# Fitting a minibinder to the bacterial sliding clamp

This site on the bacterial beta sliding clamp mixes exposed strand edges, which offer backbone hydrogen bonds, with hydrophobic patches bordered by charged residues. A binder must pair with that backbone while fitting its side chains to both kinds of surface. Every structure and outcome here is a computer model's view, not a laboratory measurement.

Target: MKIQGDYFEMVFPRPDYEFPDYRRILPTSFKTILEVNREELLETVNRSLGADKVRLTREDGVLSITGKIGEGNFTHKVNVAGEGEMKATYNPKFLRDALIAMDSELVTIGFVETNSPLQMTPEDGEGEKYLVMPIRDI

Starting binder, 79 residues: MKTIYIFLESYGDYTDEEKEKEILEAGELAARLYAQDPDLEQVKVFFYDSEDNLYRLSAKLEDKDDDEVKLLAKFERLN

A model of the two together, with the target as the first chain:
């Protein structure tokens, strides 16, 4: 298949719907739902771009972004509202790219488990969803 | 417009074969999303190669039946 710059057709077998919900790319429910200021989160992610990967953890109303640049470790924190715990690893460039593409004041973060896609949705969007695939477990 | 943006990491070699593999994986992901969400209008899949080149596969549902999902897609390098 040679693909460059033109429209083309792709054909796939219809996916099997019999798998449990936790195997869906788009889950029907989230263990964790957080709300955060988009510009605040983006600013915090921007400060983390020197790292190849960042760990996001949520505890007690605070989202922590942890990583390593050279020999130095860093932790940056941003306040979040909502419920549920979170622990997963991401490429900070993807977090940045998703947040830049939005134009909302608030972003809703949906989280299921460590190796599932992170879902971000702008509060005042038109139903768009931003899925960031995690870096597989430590 | 109901669009899903997906960010994938790719660490494959920067060859035509590896790019074709990533395009097929992105297309399969898009097909699965269209199967899960009948109201979905567009899927855009983003990935970087090992040299930090950014690529996008944009996919719209062309046709779907009991056996197959057909997508109309466009593949672009963005940087």
């Amino acid at each position: 298949m040679k693909i460059q710059g033109d429209y083309f057709e792709m054909v796939f077998p219809r996916p099997d719907y019999e798998f449990p919900d936790y195997r869906r790319i788009l889950p029907t429910s989230f263990k964790t739902i957080l709300e955060v200021n988009r510009e605040e989160l983006l600013e915090t992610v921007n400060r983390s771009l020197g790292a190849d990967k960042v760990r996001l953890t949520r505890e007690d109303g605070v989202l922590s972004i942890t990583g390593k640049i050279g020999e130095g470790n860093f932790t940056h924190k941003v306040n979040v509202a909502g419920e549920g715990e979170m622990k997963a690893t991401y490429n900070p460039k993807f977090l940045r790219d998703a947040l830049i593409a939005m134009d909302s004041e608030l972003v809703t973060i949906g989280f299921v488990e460590t190796n599932s896609p992170l879902q971000m949705t702008p509060e005042d969007g038109e139903g768009e969803k931003y899925l960031v695939m995690p870096i597989r477990d430590i | 417009m109901k669009t899903i943006y997906i960010f994938l990491e790719s660490y494959g070699d920067y060859t035509d074969e590896e790019k074709e593999k990533e395009i097929l994986e992105a297309g399969e992901l898009a097909a699965r999303l269209y199967a899960q969400d009948p109201d979905l209008e567009q899927v855009k899949v983003f990935f970087y190669d090992s040299e930090d080149n950014l690529y996008r596969l944009s996919a719209k549902l062309e046709d779907k039946d009991d056996d197959e999902v057909k997508l109309l897609a466009k593949f672009e390098r963005l940087n």

Each mutant is made from, and compared with, the current lead, initially the starting binder.

## I23V + F75I

Does I23V + F75I favour or disfavour binding?

Prediction: It disfavours binding. The binder's helical Ile23 and fourth-strand Phe75 both rest against target Phe8. Val23 only grazes it, while Ile75 keeps contact. Smaller side chains may cover this ring less well, but neither replacement can be blamed individually.

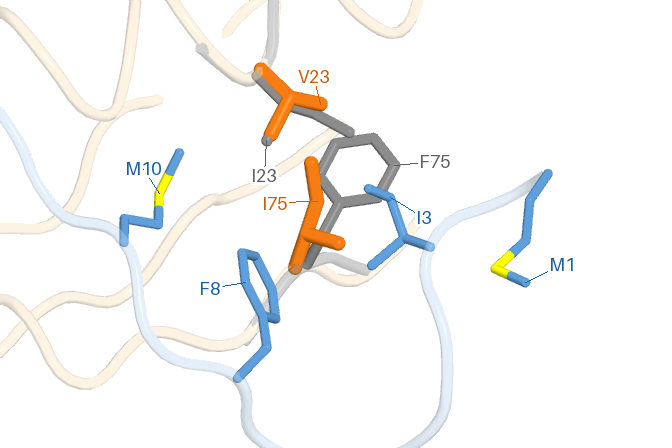
I23V + F75I near target Phe8 and Met10, with old side chains gray, new ones orange and target residues blue. These views use one predicted model apiece and draw its polar contacts as dashes; the text follows the consensus of the predictions, so the two can differ.

## E62N

If the binder carried E62N, would binding get stronger?

Prediction: No, it would stay about the same. In the binder's third strand, Glu62 lies near the like-charged target Glu9. Neutral Asn62 forms a hydrogen bond there instead. The apparent relief brings no clear gain, so the lead stands.

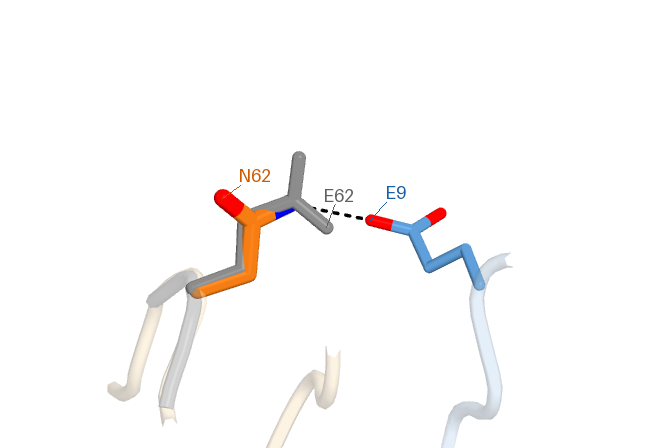
E62N beside target Glu9.

## F7L

Is it true that F7L would leave binding unaffected?

Prediction: No, binding would drop sharply. Phe7, in the binder's first strand, nestles against target Phe94, Asp97 and Ala98 and makes backbone hydrogen bonds with Leu131 and Met133. Leu7 retains only the Phe94 contact. A broad, flat ring probably fills this site and steadies the strand pairing in a way leucine cannot.

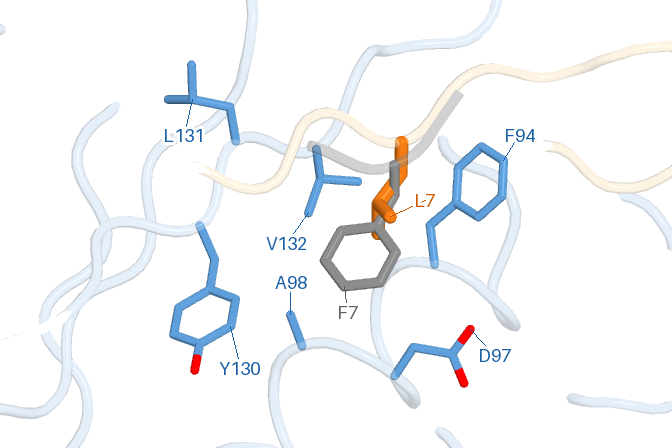
F7L among target Phe94, Asp97, Ala98 and Leu131.

## E9V + L57M

How would E9V + L57M change the interaction?

Prediction: It would weaken it greatly. The binder's loop residue Glu9 hydrogen-bonds to target Asn91 and leans on Phe94, whereas Val9 merely brushes Phe94 and Met133. Binder position 57, in the third strand, has only glancing contact before and after. Lost reach and polarity at position 9 may matter, but this mutant cannot separate the replacements.

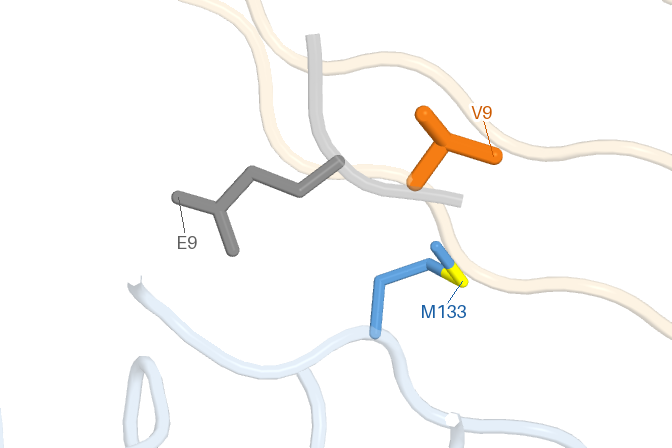
E9V near target Met133, with the old binder laid onto the new pose.

## Y48F + E68K

What is your best estimate of how Y48F + E68K affects binding?

Prediction: It weakens binding, by this estimate. In the binder's second strand, Phe48 still meets target Phe94 but lacks the hydroxyl with which Tyr48 bonds to Asp97. Fourth-strand position 68 touches target Val11 with either charge. The missing hydrogen bond is a plausible cause, though the charge reversal may contribute.

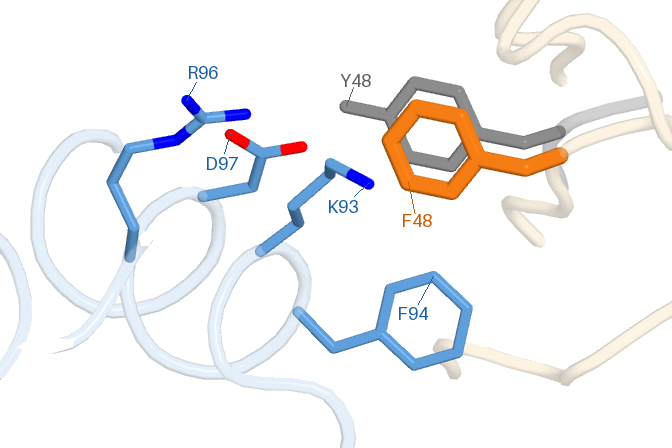
Y48F beside target Phe94 and Asp97.

## A73W

Does A73W render the binder less effective?

Prediction: Yes, less effective. Like alanine, tryptophan at this fourth-strand position pairs with the backbone of target Phe8 and touches Phe8 and Met10. However, binder Phe75 loses contact with Phe8, suggesting that the bulky indole crowds its neighbour.

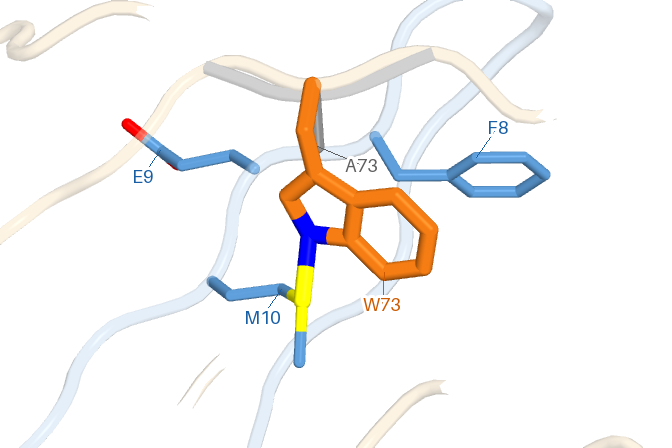
A73W against target Phe8 and Met10.

## L71W

Does L71W favour or disfavour binding?

Prediction: It does neither. Both Leu71 and Trp71, also in the binder's fourth strand, pair with the backbone of target Met10 and lie against Phe12. There seems to be room for bulk here, but no reward, and leucine stays.

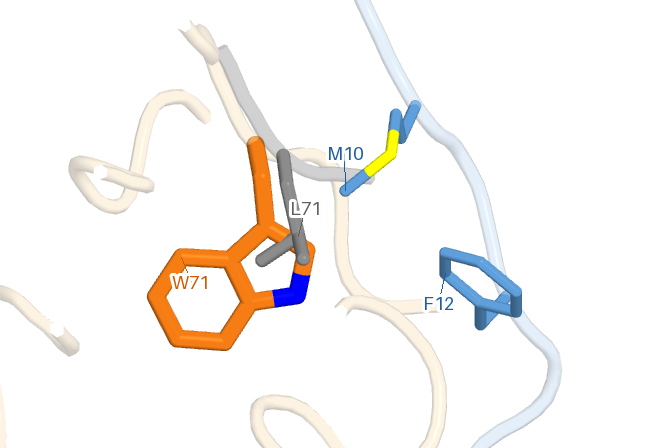
L71W beside target Met10 and Phe12.

## I4M + K74Y

Would binding get stronger with I4M + K74Y?

Prediction: No, it would weaken instead. In the binder's first strand, Met4 keeps isoleucine's contacts with target Leu26 and Leu131 and adds Lys129. In the fourth, Tyr74 extends lysine's contact with target Tyr7 to Gly5 and Asp6. Meanwhile, hydrogen bonds from binder Glu9 to target Asn91 and binder Gln36 to target Leu26 disappear, perhaps outweighing the added contact.

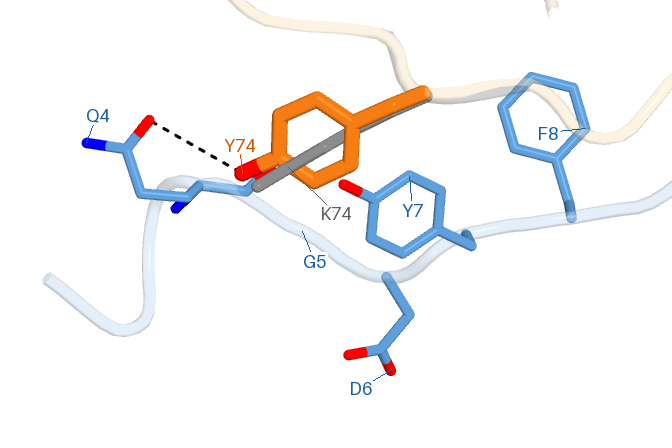
K74Y near target Gly5, Asp6 and Tyr7.

## Q36E

Would Q36E leave binding unaffected?

Prediction: No, binding would rise. Gln36, on the binder's helix, rests against target Arg24 and hydrogen-bonds to the Leu26 backbone. Glu36 keeps both and adds side-chain contact and a hydrogen bond to the backbone of Ile25. A carboxylate accepts hydrogen bonds well from backbone NH groups, which may explain the gain. This mutant becomes the current lead.

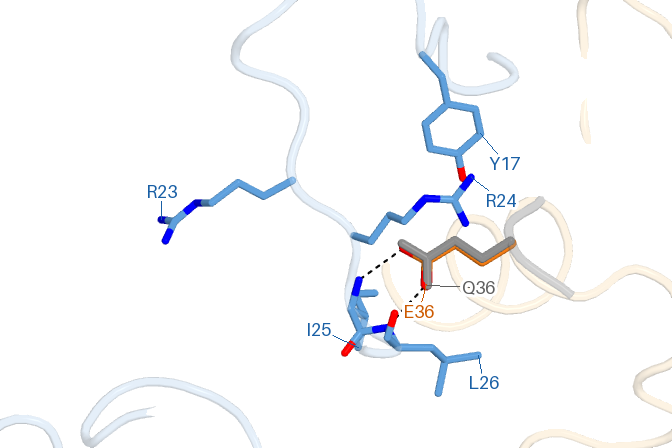
Q36E beside target Arg24, Ile25 and Leu26.

## F7I + K64R

How would F7I + K64R change the interaction?

Prediction: It would weaken it greatly. Binder Ile7 loses phenylalanine's contacts with the target helix and only skims Leu131 and Met133. In the binder's third strand, Arg64 loses lysine's packing against target Arg14 while keeping a like charge nearby. The result echoes F7L and points to the missing ring, although K64R may share responsibility.

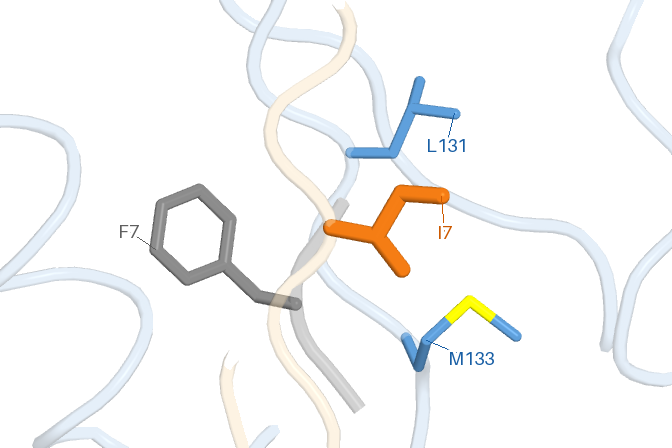
F7I near target Leu131 and Met133, with the old binder laid onto the new pose.

## K74R

Would you estimate that K74R strengthens, weakens or preserves binding?

Prediction: It preserves it. In the current lead, binder Lys74 touches target Gly5 and Tyr7 and hydrogen-bonds to the Gly5 backbone. Arg74 keeps only the Tyr7 contact, so the Gly5 bond appears dispensable. Lysine is retained.

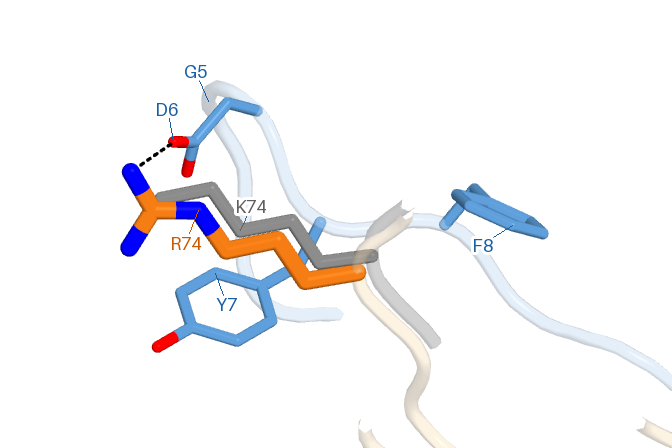
K74R near target Gly5 and Tyr7.

## A35L

Does A35L make the binder less effective?

Prediction: No, more effective. In the current lead, Ala35 on the binder's helix makes no consistent target contact. Leu35 reaches target Arg14 and Pro15, probably burying the proline ring and part of the arginine's hydrocarbon chain. This mutant takes over as the current lead, carrying Q36E + A35L.

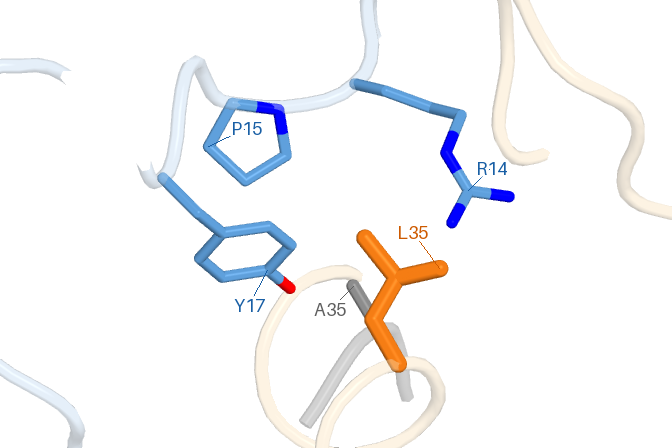
A35L beside target Arg14 and Pro15.

## D16E

Does D16E favour or disfavour binding?

Prediction: It does neither. This position on the binder's helix makes no lasting target contact with either acid, so the extra methylene presumably has nothing to engage. Aspartate stays.

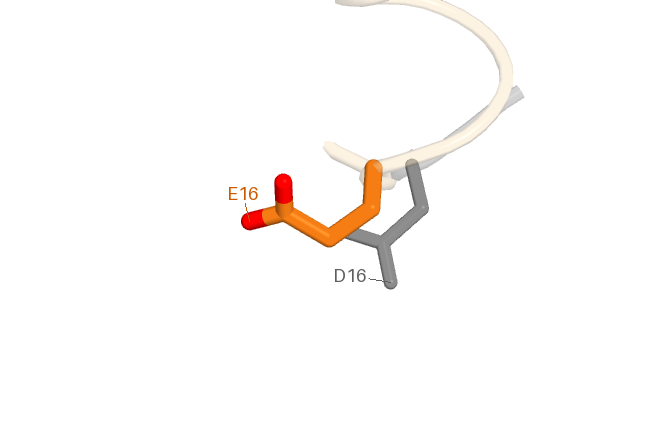
D16E, with no target residue close enough to draw.

## F7Y + L8M

If the binder carried F7Y + L8M, would binding get stronger?

Prediction: Yes, it would get stronger. Like Phe7 in the current lead, binder Tyr7 contacts target Phe94, Asp97, Ala98 and Val132 and pairs with the Leu131 and Met133 backbone. Next door, binder Leu8 sits against target Met133, whereas Met8 only brushes it and Phe94. The contacts do not explain the gain, and neither replacement can take sole credit. Both join the current lead.

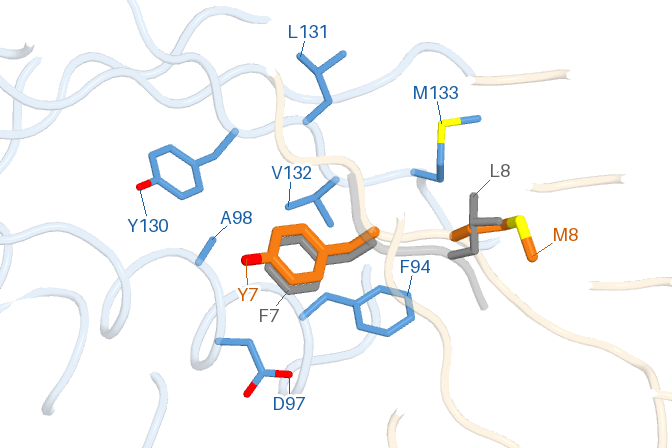
F7Y + L8M among target Phe94, Asp97, Ala98, Val132 and Met133.

## I23V + L35V

Is it true that I23V + L35V would leave binding unaffected?

Prediction: Yes, essentially unaffected. On the binder's helix, Val23 keeps contact with target Phe8, and Val35 with Arg14 and Pro15. Valine apparently reaches far enough at both positions. That casts suspicion on F75I in the first mutant, although the backgrounds differ. The lead stands.

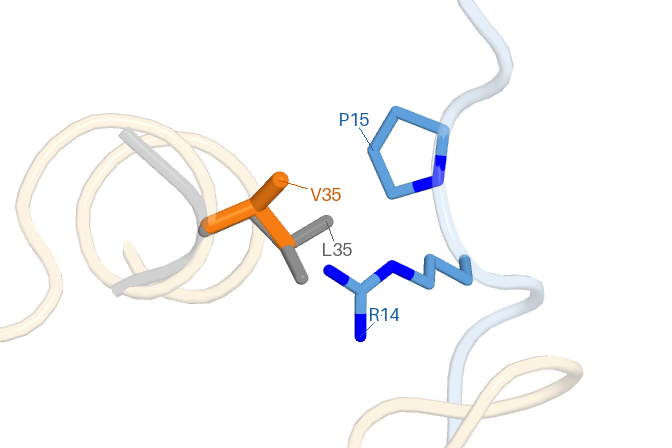
L35V beside target Arg14 and Pro15.

## Y5H

How would Y5H change the interaction?

Prediction: It likely wouldn't change it. Tyr5, in the binder's first strand, lies against target Glu128 and Tyr130. His5 hydrogen-bonds to Glu128 instead, keeping the Tyr130 contact and backbone pairing with Lys129 and Leu131. Either ring seems adequate, and tyrosine remains.

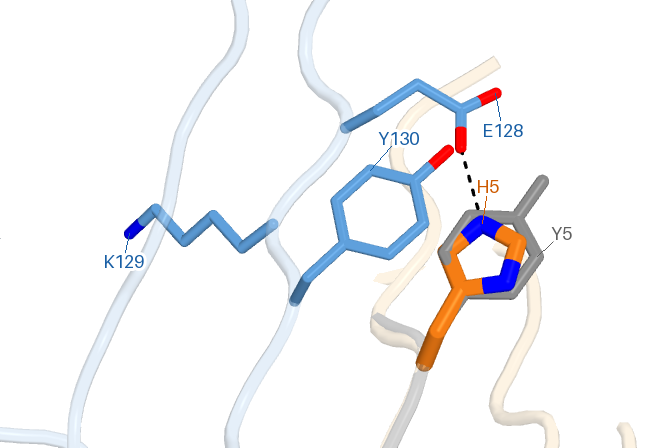
Y5H near target Glu128, Lys129 and Tyr130.

## R77K

What is your best estimate of the effect of R77K?

Prediction: Binding is preserved. Neither arginine nor lysine at this position in the binder's fourth strand steadily contacts the target, and the charge is unchanged. The current lead is kept.

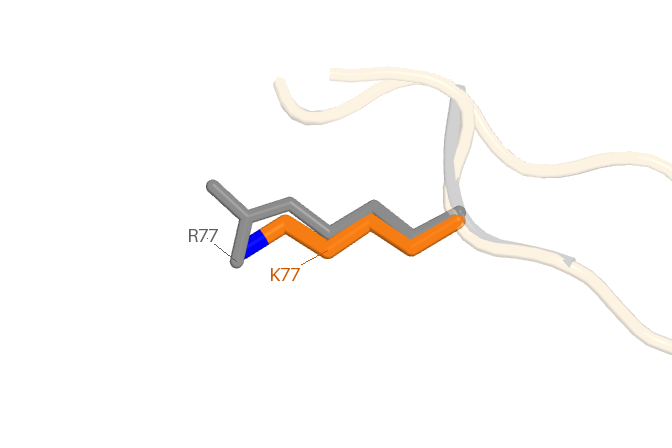
R77K, with no target residue close enough to draw.

## The resulting design

The best design carries F7Y + L8M + A35L + Q36E. It is predicted to bind far better than the starting binder, with a confidently modelled interface.

Final binder: MKTIYIYMESYGDYTDEEKEKEILEAGELAARLYLEDPDLEQVKVFFYDSEDNLYRLSAKLEDKDDDEVKLLAKFERLN

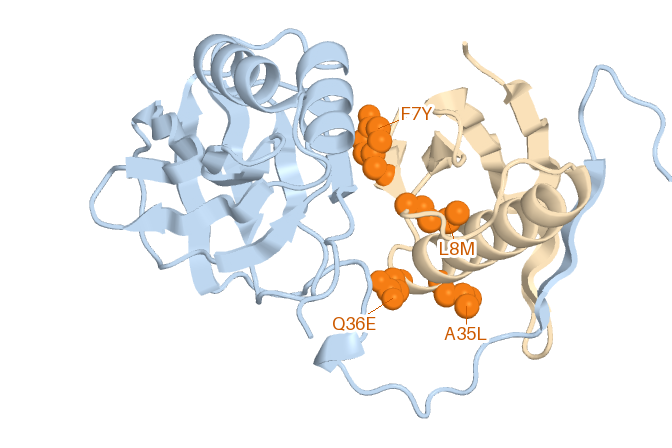
The final complex, with the target pale blue, the binder pale orange and side chains that differ from the start as orange spheres.

## What this target wants

The predictions favour a binder that pairs with two target strands, its first strand along target Lys129 to Met133 and its fourth along Phe8 to Phe12. Binder position 7 is the clearest anchor and prefers an aromatic ring against target Phe94, Asp97 and Ala98. The best design has tyrosine there, alongside Met8.

On the binder's helix, they favour glutamate at 36, facing the backbone of target Ile25 and Leu26, and leucine or valine at 35, against Arg14 and Pro15. Binder Ala73 is better left small. Keeping binder Glu9, Tyr48 and Phe75 is prudent, though that evidence comes from paired replacements.

The models argue against leucine, and probably isoleucine, at binder position 7, and against tryptophan at 73. The replacements tried at binder positions 5, 16, 62, 71 and 77 make little predicted difference, so extra bulk or a new hydrogen bond is no guarantee of a gain.